# Tuning a nanobody against a bacterial DUF4258 protein

The surface this nanobody covers is a stretch of β-strands with a helix at one side and charged loops along its edges. It belongs to a bacterial DUF4258 domain-containing protein, and it mixes small hydrophobic patches with acidic and basic side chains. All structures and binding effects here come from computation, not from experiment.

Target sequence: MPKAAVNASIPPAAGANAARYVTIIYTKHALEMLAQRKLKKELADECAKNPDKILPAREDKKIYLKNFGKNYLKLIISEEEKQLVVVTLYWLAKKRSEK

Starting nanobody: QVQLVESGGGLVQAGGTLKLSCAASGSISDMDILAWYRQAPGKQRELVASIAYNGVTIYADSVKGRFTISKDNAENTLYLRMNSLKPEDTAVYYCKALFVDPYTSRRYWGQGTQVTVSS

Predicted complex (target, then binder):
Amino acid sequence: MPKAAVNASIPPAAGANAARYVTIIYTKHALEMLAQRKLKKELADECAKNPDKILPAREDKKIYLKNFGKNYLKLIISEEEKQLVVVTLYWLAKKRSEK
Amino acid sequence: QVQLVESGGGLVQAGGTLKLSCAASGSISDMDILAWYRQAPGKQRELVASIAYNGVTIYADSVKGRFTISKDNAENTLYLRMNSLKPEDTAVYYCKALFVDPYTSRRYWGQGTQVTVSS
Repeated sequence: MPKAAVNASIPPAAGANAARYVTIIYTKHALEMLAQRKLKKELADECAKNPDKILPAREDKKIYLKNFGKNYLKLIISEEEKQLVVVTLYWLAKKRSEK
Repeated sequence: QVQLVESGGGLVQAGGTLKLSCAASGSISDMDILAWYRQAPGKQRELVASIAYNGVTIYADSVKGRFTISKDNAENTLYLRMNSLKPEDTAVYYCKALFVDPYTSRRYWGQGTQVTVSS
């Protein structure tokens, strides 16, 4: 590792963003999806805080992905000043391709 | 389109109280986030407080315990009650409304209202 990266300015690991400087807020649509899709808010919060992968999406939105074993959870996030806004979310079911 | 108009600013002594209002020309009940920002001369605009669709609130550390954000969907109005005002709270205060889905983001801003806190 470069000496500067060890020294002080090591970026947080993927997902540490939510744990240090931001709160998690859900849009109306995301709240409806939590209810309709049997998604526990605790799992969505965990994905927002500690994603396994963050990918770009359109209009500067981000895709946050986390593997919960049987399925991946996918969040569409709008990063607003000091806030992670969950725009929508759903399970990425592996069973569909395996069945 | 939604227009936002702030009011309730003014000159107040340190320790005083003000209540800001942000009247919307359309419904705010469908907005995902409503927020107050402020900008002091020579500084960047900063978040003061926000309120989500489901009523969850966020406050900047500098205003926690002194300011209260609230909304009235029936009146299409966002509020900021400011207690224990300090000279460093002097700024133009702006109302913001955010509607966001996977395909679009719509951000609406008011014109601002001046708050001046004298020592």

Residues are numbered sequentially along each chain, without an antibody numbering scheme. At the start, the binder's CDR1 and CDR2 loops lie over the target's strand residues Thr23, Ile25, Gln83 and Val85 and reach Lys28 and Leu31 in the helix. CDR3 covers the target's Val87 and Thr88 and makes polar contacts with Lys61 and Glu80. Each variant is built on the best design so far and compared with it.

1. L98P, in CDR3, sharply reduces predicted binding. The binder's Leu98 rests against the target's Glu80, whereas proline finds no lasting contact. Proline also restricts the backbone and removes its NH, so the cost may come from loop shape as well as lost packing. Leucine stays.

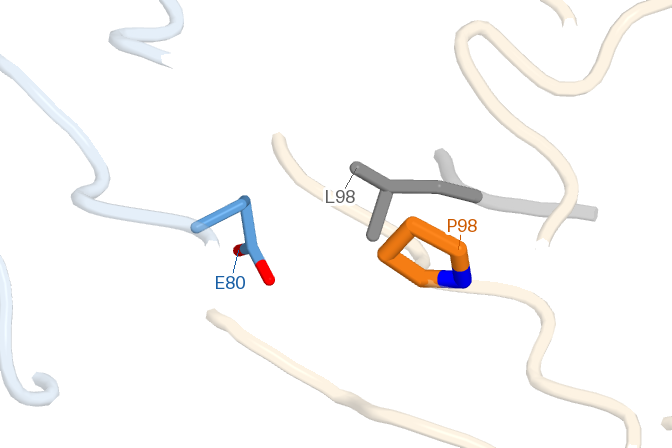
L98P beside the target's Glu80, with the old side chain in gray, the new one in orange and target residues in blue. These views use one predicted model apiece and draw its polar contacts as dashes; the description keeps to bonds found in a majority of the models.

2. With S50K and I58R in CDR2, computed binding goes down. Lys50 keeps serine's hydrogen bond to the target's Gln83. The binder's new Arg58 hydrogen-bonds to the target's Thr23 but gives up isoleucine's contacts with Ile25 and Gln83, and the salt bridge from binder Lys96 to target Glu80 disappears. Long, charged side chains may fit this patch poorly, though neither can be blamed alone.

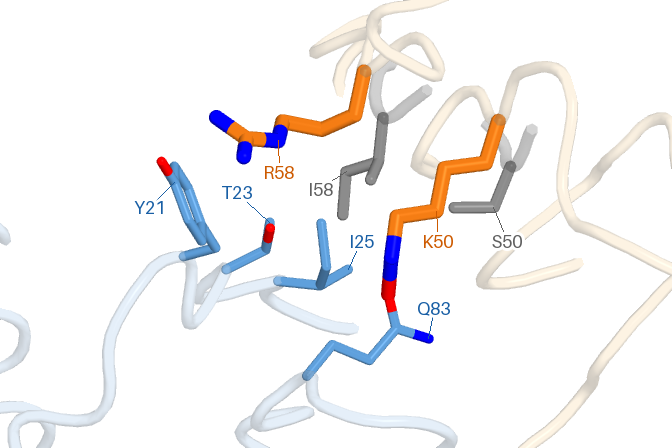
S50K and I58R with the target's Tyr21, Thr23, Ile25 and Gln83.

3. D32Y and I33D, both in CDR1, are predicted to be very harmful. Originally Asp32 touches the target's Thr27 and hydrogen-bonds to the Lys28 backbone, while Ile33 covers Ile25 and Val85. The variant cannot be placed reliably on the target, so its contacts are unknown. Putting a charge against a hydrophobic patch is one plausible cause, and tyrosine's bulk is another.

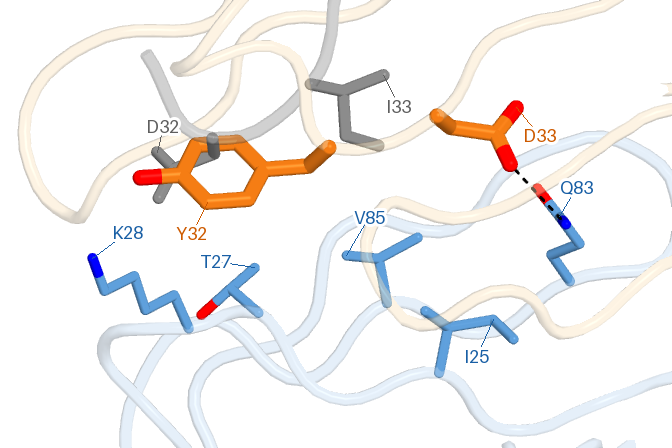
D32Y and I33D near the target's Ile25, Thr27, Lys28 and Val85.

4. D101M leaves predicted binding unchanged. This CDR3 residue hydrogen-bonds to the target's Lys61 through its backbone, which methionine does equally well. An added contact with the target's His29 brings no clear benefit, and the starting design remains the best so far.

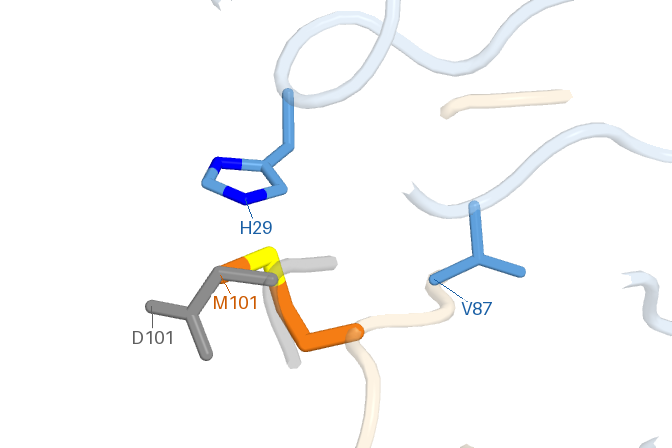
D101M with the target's His29 and Val87.

5. D32L is predicted to be harmless. Leucine keeps the contact with the target's Thr27 and reaches Val85, but drops the hydrogen bond to Lys28. The binder's Ile33 loses its hold on Ile25 and Val85, while its Tyr53 gains contacts with the target's Tyr26. These changes seem to cancel, and Asp32 is retained.

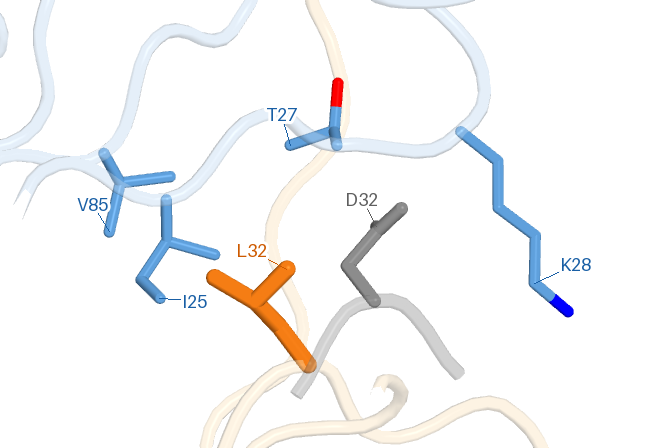
D32L among the target's Ile25, Thr27, Lys28 and Val85.

6. T104W and R107Y, in CDR3, make no appreciable difference to computed binding. Tryptophan, like threonine, only grazes the target's Glu59 and Lys61. Tyr107 replaces arginine's salt bridge to the target's Glu80 with a hydrogen bond and packing, suggesting that a neutral partner can serve here. Neither substitution is kept.

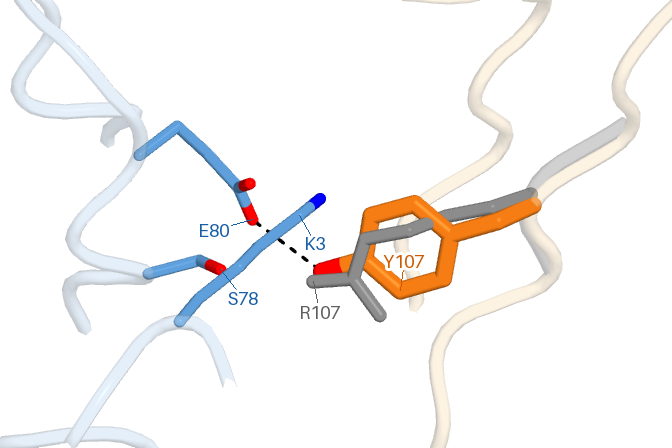
R107Y with the target's Ser78 and Glu80.

7. The modelled interaction gets weaker with Y53L in CDR2 and P102A in CDR3. Leu53 still meets the target's Lys28, as tyrosine does, but Ala102 largely loses proline's seat on Val87 and Thr88. The binder's Asp32 and Ile33 also lose contacts. Both new side chains are smaller, and either could account for the decline.

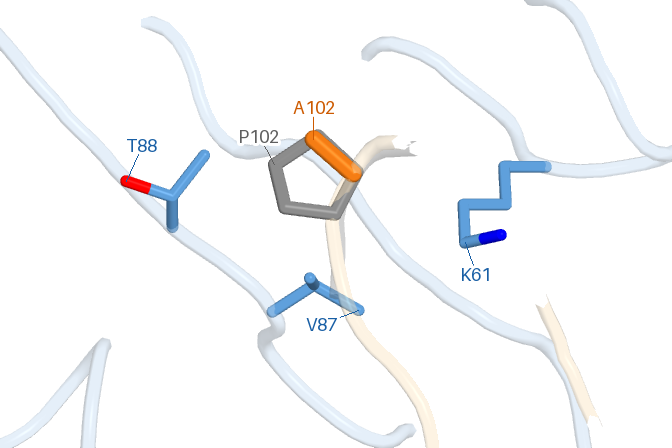
P102A near the target's Lys61, Val87 and Thr88.

8. Combining N54R in CDR2 with P102T leaves the modelled interaction about as strong as before. Arg54 loses asparagine's contact with the target's Leu31, and Thr102 only brushes Val87 and Thr88. Proline's packing is evidently dispensable in this combination, which cautions against blaming P102A alone in the previous variant. The starting design still stands.

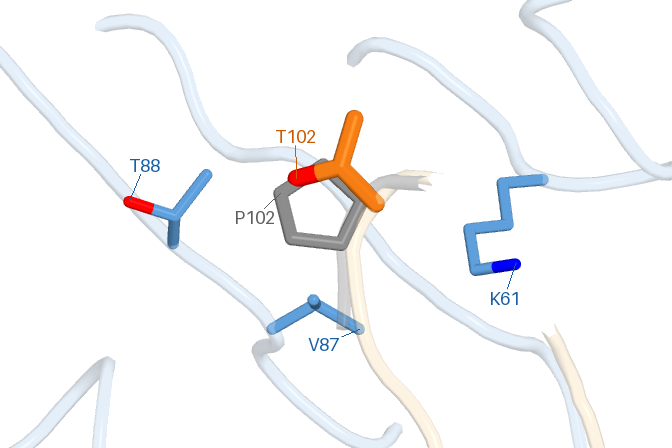
P102T near the target's Lys61, Val87 and Thr88.

9. Predicted binding holds steady with I33P and N54D. Pro33 keeps the contact with the target's Val85 but not Ile25, and Asp54 lies against Leu31 just as asparagine does. New CDR3 contacts with the target's Glu59 and Lys61 may make up for the loss. The pair is not carried forward.

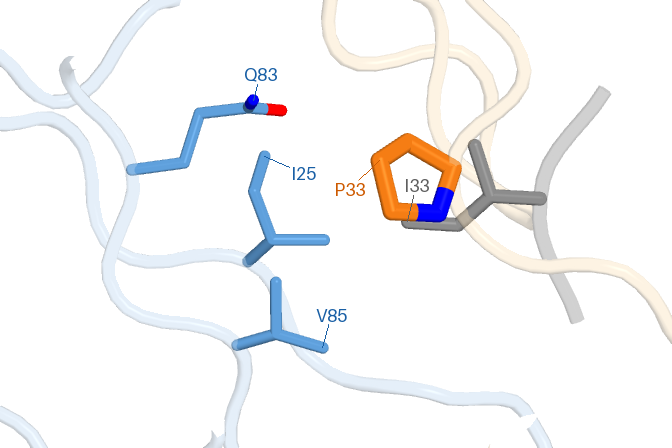
I33P with the target's Ile25, Gln83 and Val85.

10. Y103D, in CDR3, improves predicted binding. Tyrosine only skims the target's Arg58, Glu59 and Lys61, whereas aspartate forms a salt bridge with that arginine. The binder's Thr104 also gains a backbone hydrogen bond to Lys61. An acid probably suits this spot because of the basic side chains nearby. This becomes the best design so far.

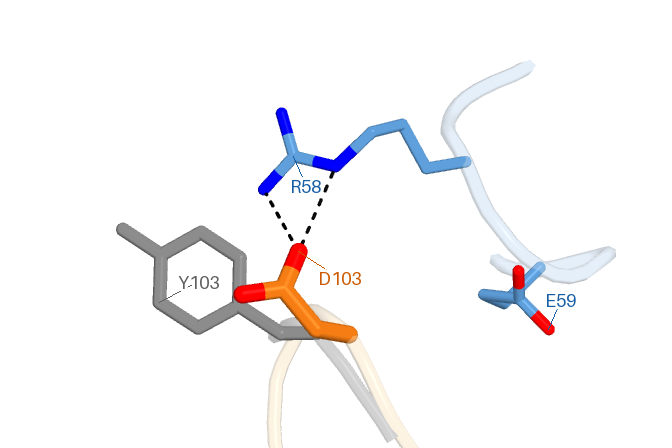
Y103D beside the target's Arg58 and Glu59.

11. I58V has no clear effect on computed binding. The binder's Ile58 touches the target's Thr23 and Ile25, while the shorter valine reaches only Thr23. This CDR2 position appears to tolerate a little trimming, but with nothing gained, isoleucine stays.

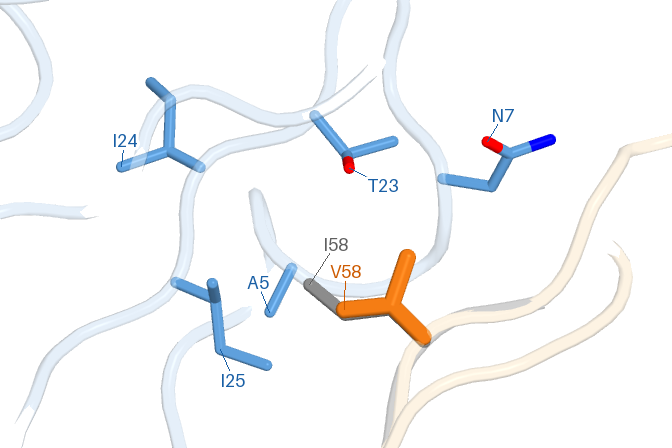
I58V near the target's Thr23 and Ile25, with the old binder overlaid on the new pose.

12. With D101K and S105H in CDR3, predicted binding is unchanged. Lys101 keeps the backbone hydrogen bond to the target's Lys61 despite the charge reversal. His105 trades serine's bond to Lys61 for bonds to the target's Ser78 and Glu80, plus one from its backbone to Glu59. The salt bridge from binder Asp103 to target Arg58 is lost, perhaps offsetting those gains. Both substitutions are set aside.

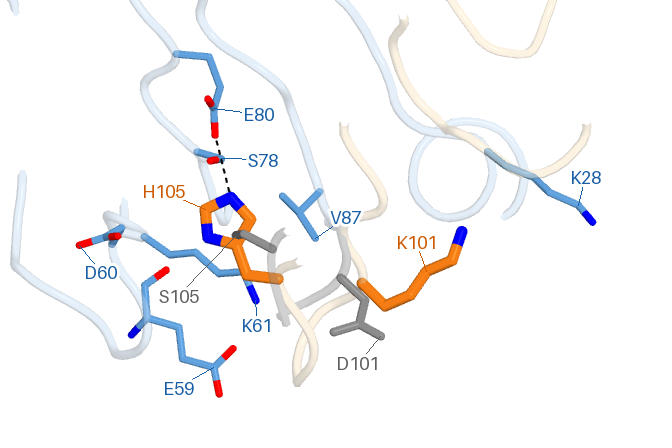
D101K and S105H with the target's Glu59, Lys61, Ser78 and Glu80.

13. Computed binding goes up with I33L and Y53W. Where the binder's tyrosine meets only Lys28, Trp53 spreads across the target's Thr27, Lys28 and Leu31 and hydrogen-bonds to the Tyr26 backbone. Its broad ring and NH donor seem well matched to the start of the helix. Meanwhile, position 33 moves from the target's Ile25 and Val85 to Glu80 and Gln83, and the binder's Val56 takes up contact with Ile25. The credit cannot be divided, and both substitutions join Y103D in the best design so far.

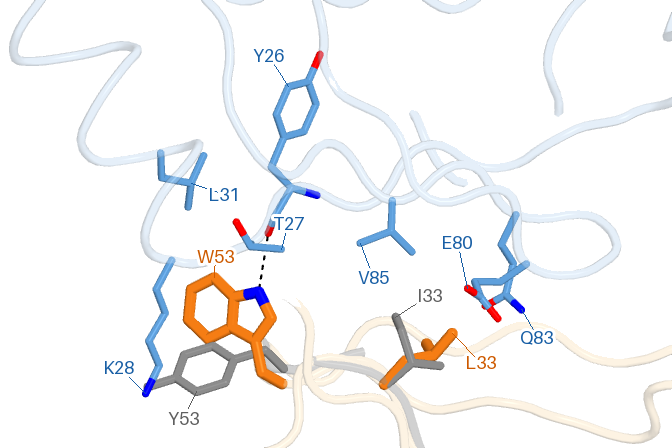
I33L and Y53W with the target's Tyr26, Lys28, Leu31, Glu80 and Gln83, the old binder overlaid on the new pose.

14. S105P makes the modelled interaction much weaker. In the best design so far, Ser105 hydrogen-bonds with the target's Glu59, partly through its own backbone. Proline merely leans on Lys61, the nanobody shifts, and its Val100 and Asp101 lose their contacts with that lysine. Histidine kept a backbone bond to Glu59 in variant 12, so proline's missing NH and rigid ring are the likely problem. Serine stays.

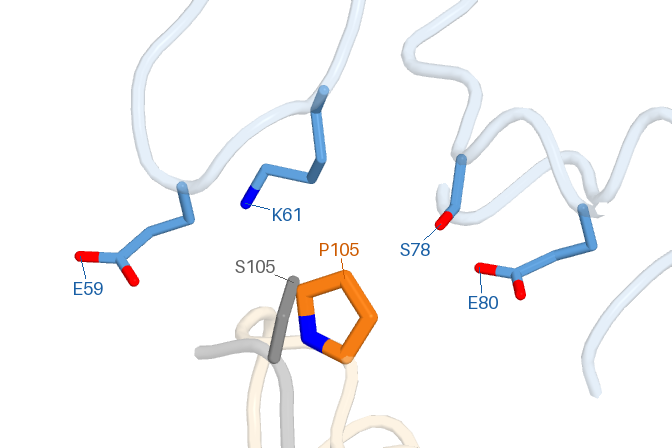
S105P with the target's Glu59, Lys61, Ser78 and Glu80.

15. D101N is predicted to be harmless. Asparagine removes the charge and preserves the backbone hydrogen bond to the target's Lys61. As with methionine and lysine here, the side chain seems to matter little, and Asp101 remains.

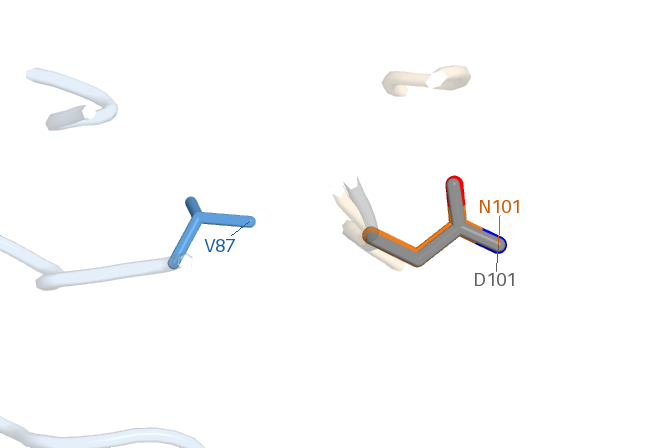
D101N near the target's Val87.

16. Predicted binding is reduced by S50I and T104I. Ile104 keeps threonine's backbone bond to the target's Lys61, while Ile50 exchanges serine's hydrogen bond to Gln83 for packing against Ile25 and Gln83. The binder's Leu33 is drawn away from the target's Glu80 and Gln83. Crowding at position 50 would fit both this result and variant 2, though each includes a second change. The pair is dropped.

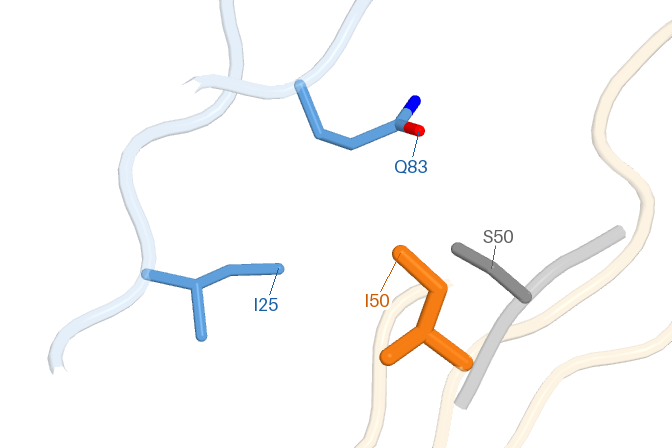
S50I with the target's Ile25 and Gln83.

17. T104V leaves computed binding where it is. Valine has threonine's shape without the hydroxyl, and the backbone bond to the target's Lys61 survives. This tolerance for a branched hydrophobic residue points toward S50I as the costlier change in the previous variant, without proving it. Threonine is retained.

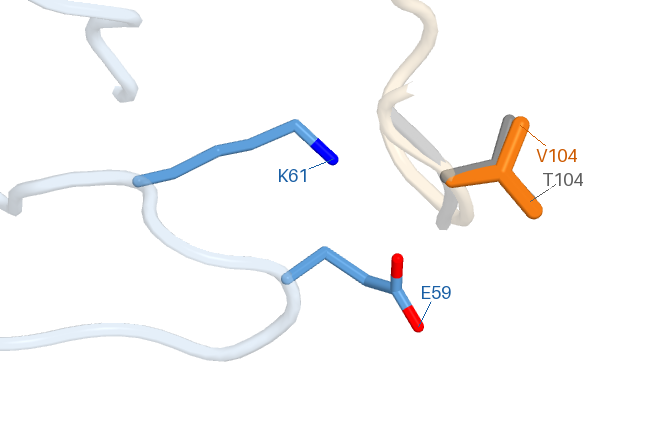
T104V beside the target's Glu59 and Lys61.

18. With V56Q in CDR2, the modelled interaction is essentially unchanged. Valine touches the target's Ile25, but glutamine settles on no partner. The binder's framework residues Tyr37 and Leu47 gain contacts with the target's Glu81 and Gln83, respectively, which may compensate. Valine stays.

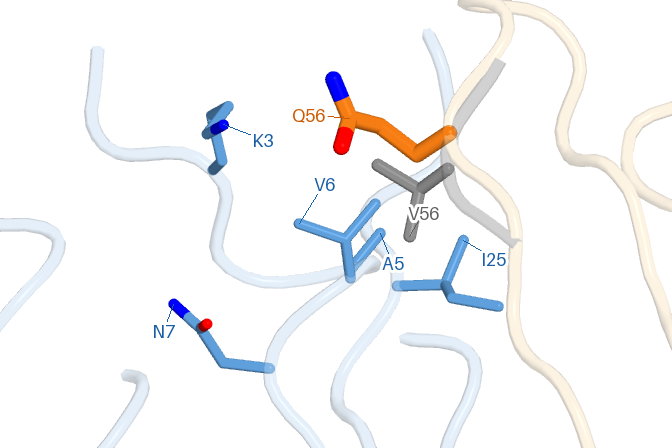
V56Q near the target's Ala5, Asn7 and Ile25.

The best design overall is variant 13, which carries I33L, Y53W and Y103D. Its predicted binding is improved over the start, and its interface is modelled with confidence.

Final nanobody: QVQLVESGGGLVQAGGTLKLSCAASGSISDMDLLAWYRQAPGKQRELVASIAWNGVTIYADSVKGRFTISKDNAENTLYLRMNSLKPEDTAVYYCKALFVDPDTSRRYWGQGTQVTVSS

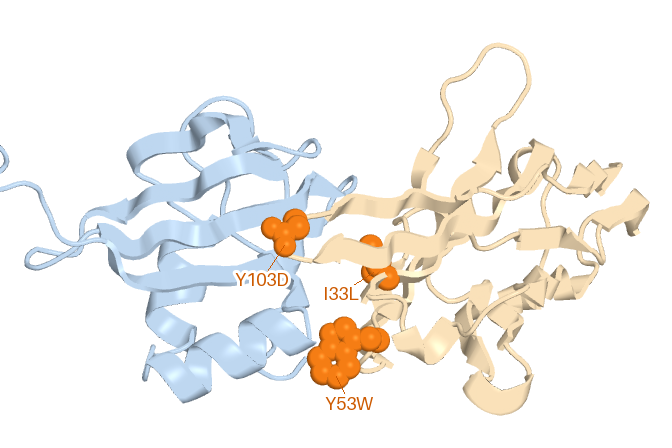
The final complex, with the target in pale blue, the binder in pale orange and the side chains that differ from the start as orange spheres.

So what does this target want? At its helix, the predictions favor a large aromatic residue at binder position 53, able to cover Thr27 to Leu31 and donate a hydrogen bond to the Tyr26 backbone. That tryptophan is supported only in combination with Leu33. Over the strands, they favor nonpolar side chains at binder positions 33 and 58 and a small polar one at 50, facing the target's Gln83.

In CDR3, the favored arrangement surrounds the target's Glu80 with the binder's Leu98, Lys96 and Arg107, although tyrosine appears acceptable at 107. The binder's Val100 and Pro102 cover the target's Val87. An acid is favored at binder position 103, near the target's Arg58, even though that salt bridge is not a steady feature of the final model. Binder positions 101, 104 and 105 hold the target's Glu59 and Lys61 largely through backbone hydrogen bonds, and 101 and 104 accept varied side chains.

The clearest thing to avoid, according to the predictions, is proline at binder position 98 or 105. Paired substitutions also argue, less firmly, against larger residues at 50, arginine at 58, tyrosine at 32 together with aspartate at 33, and shrinking 53 and 102 at once.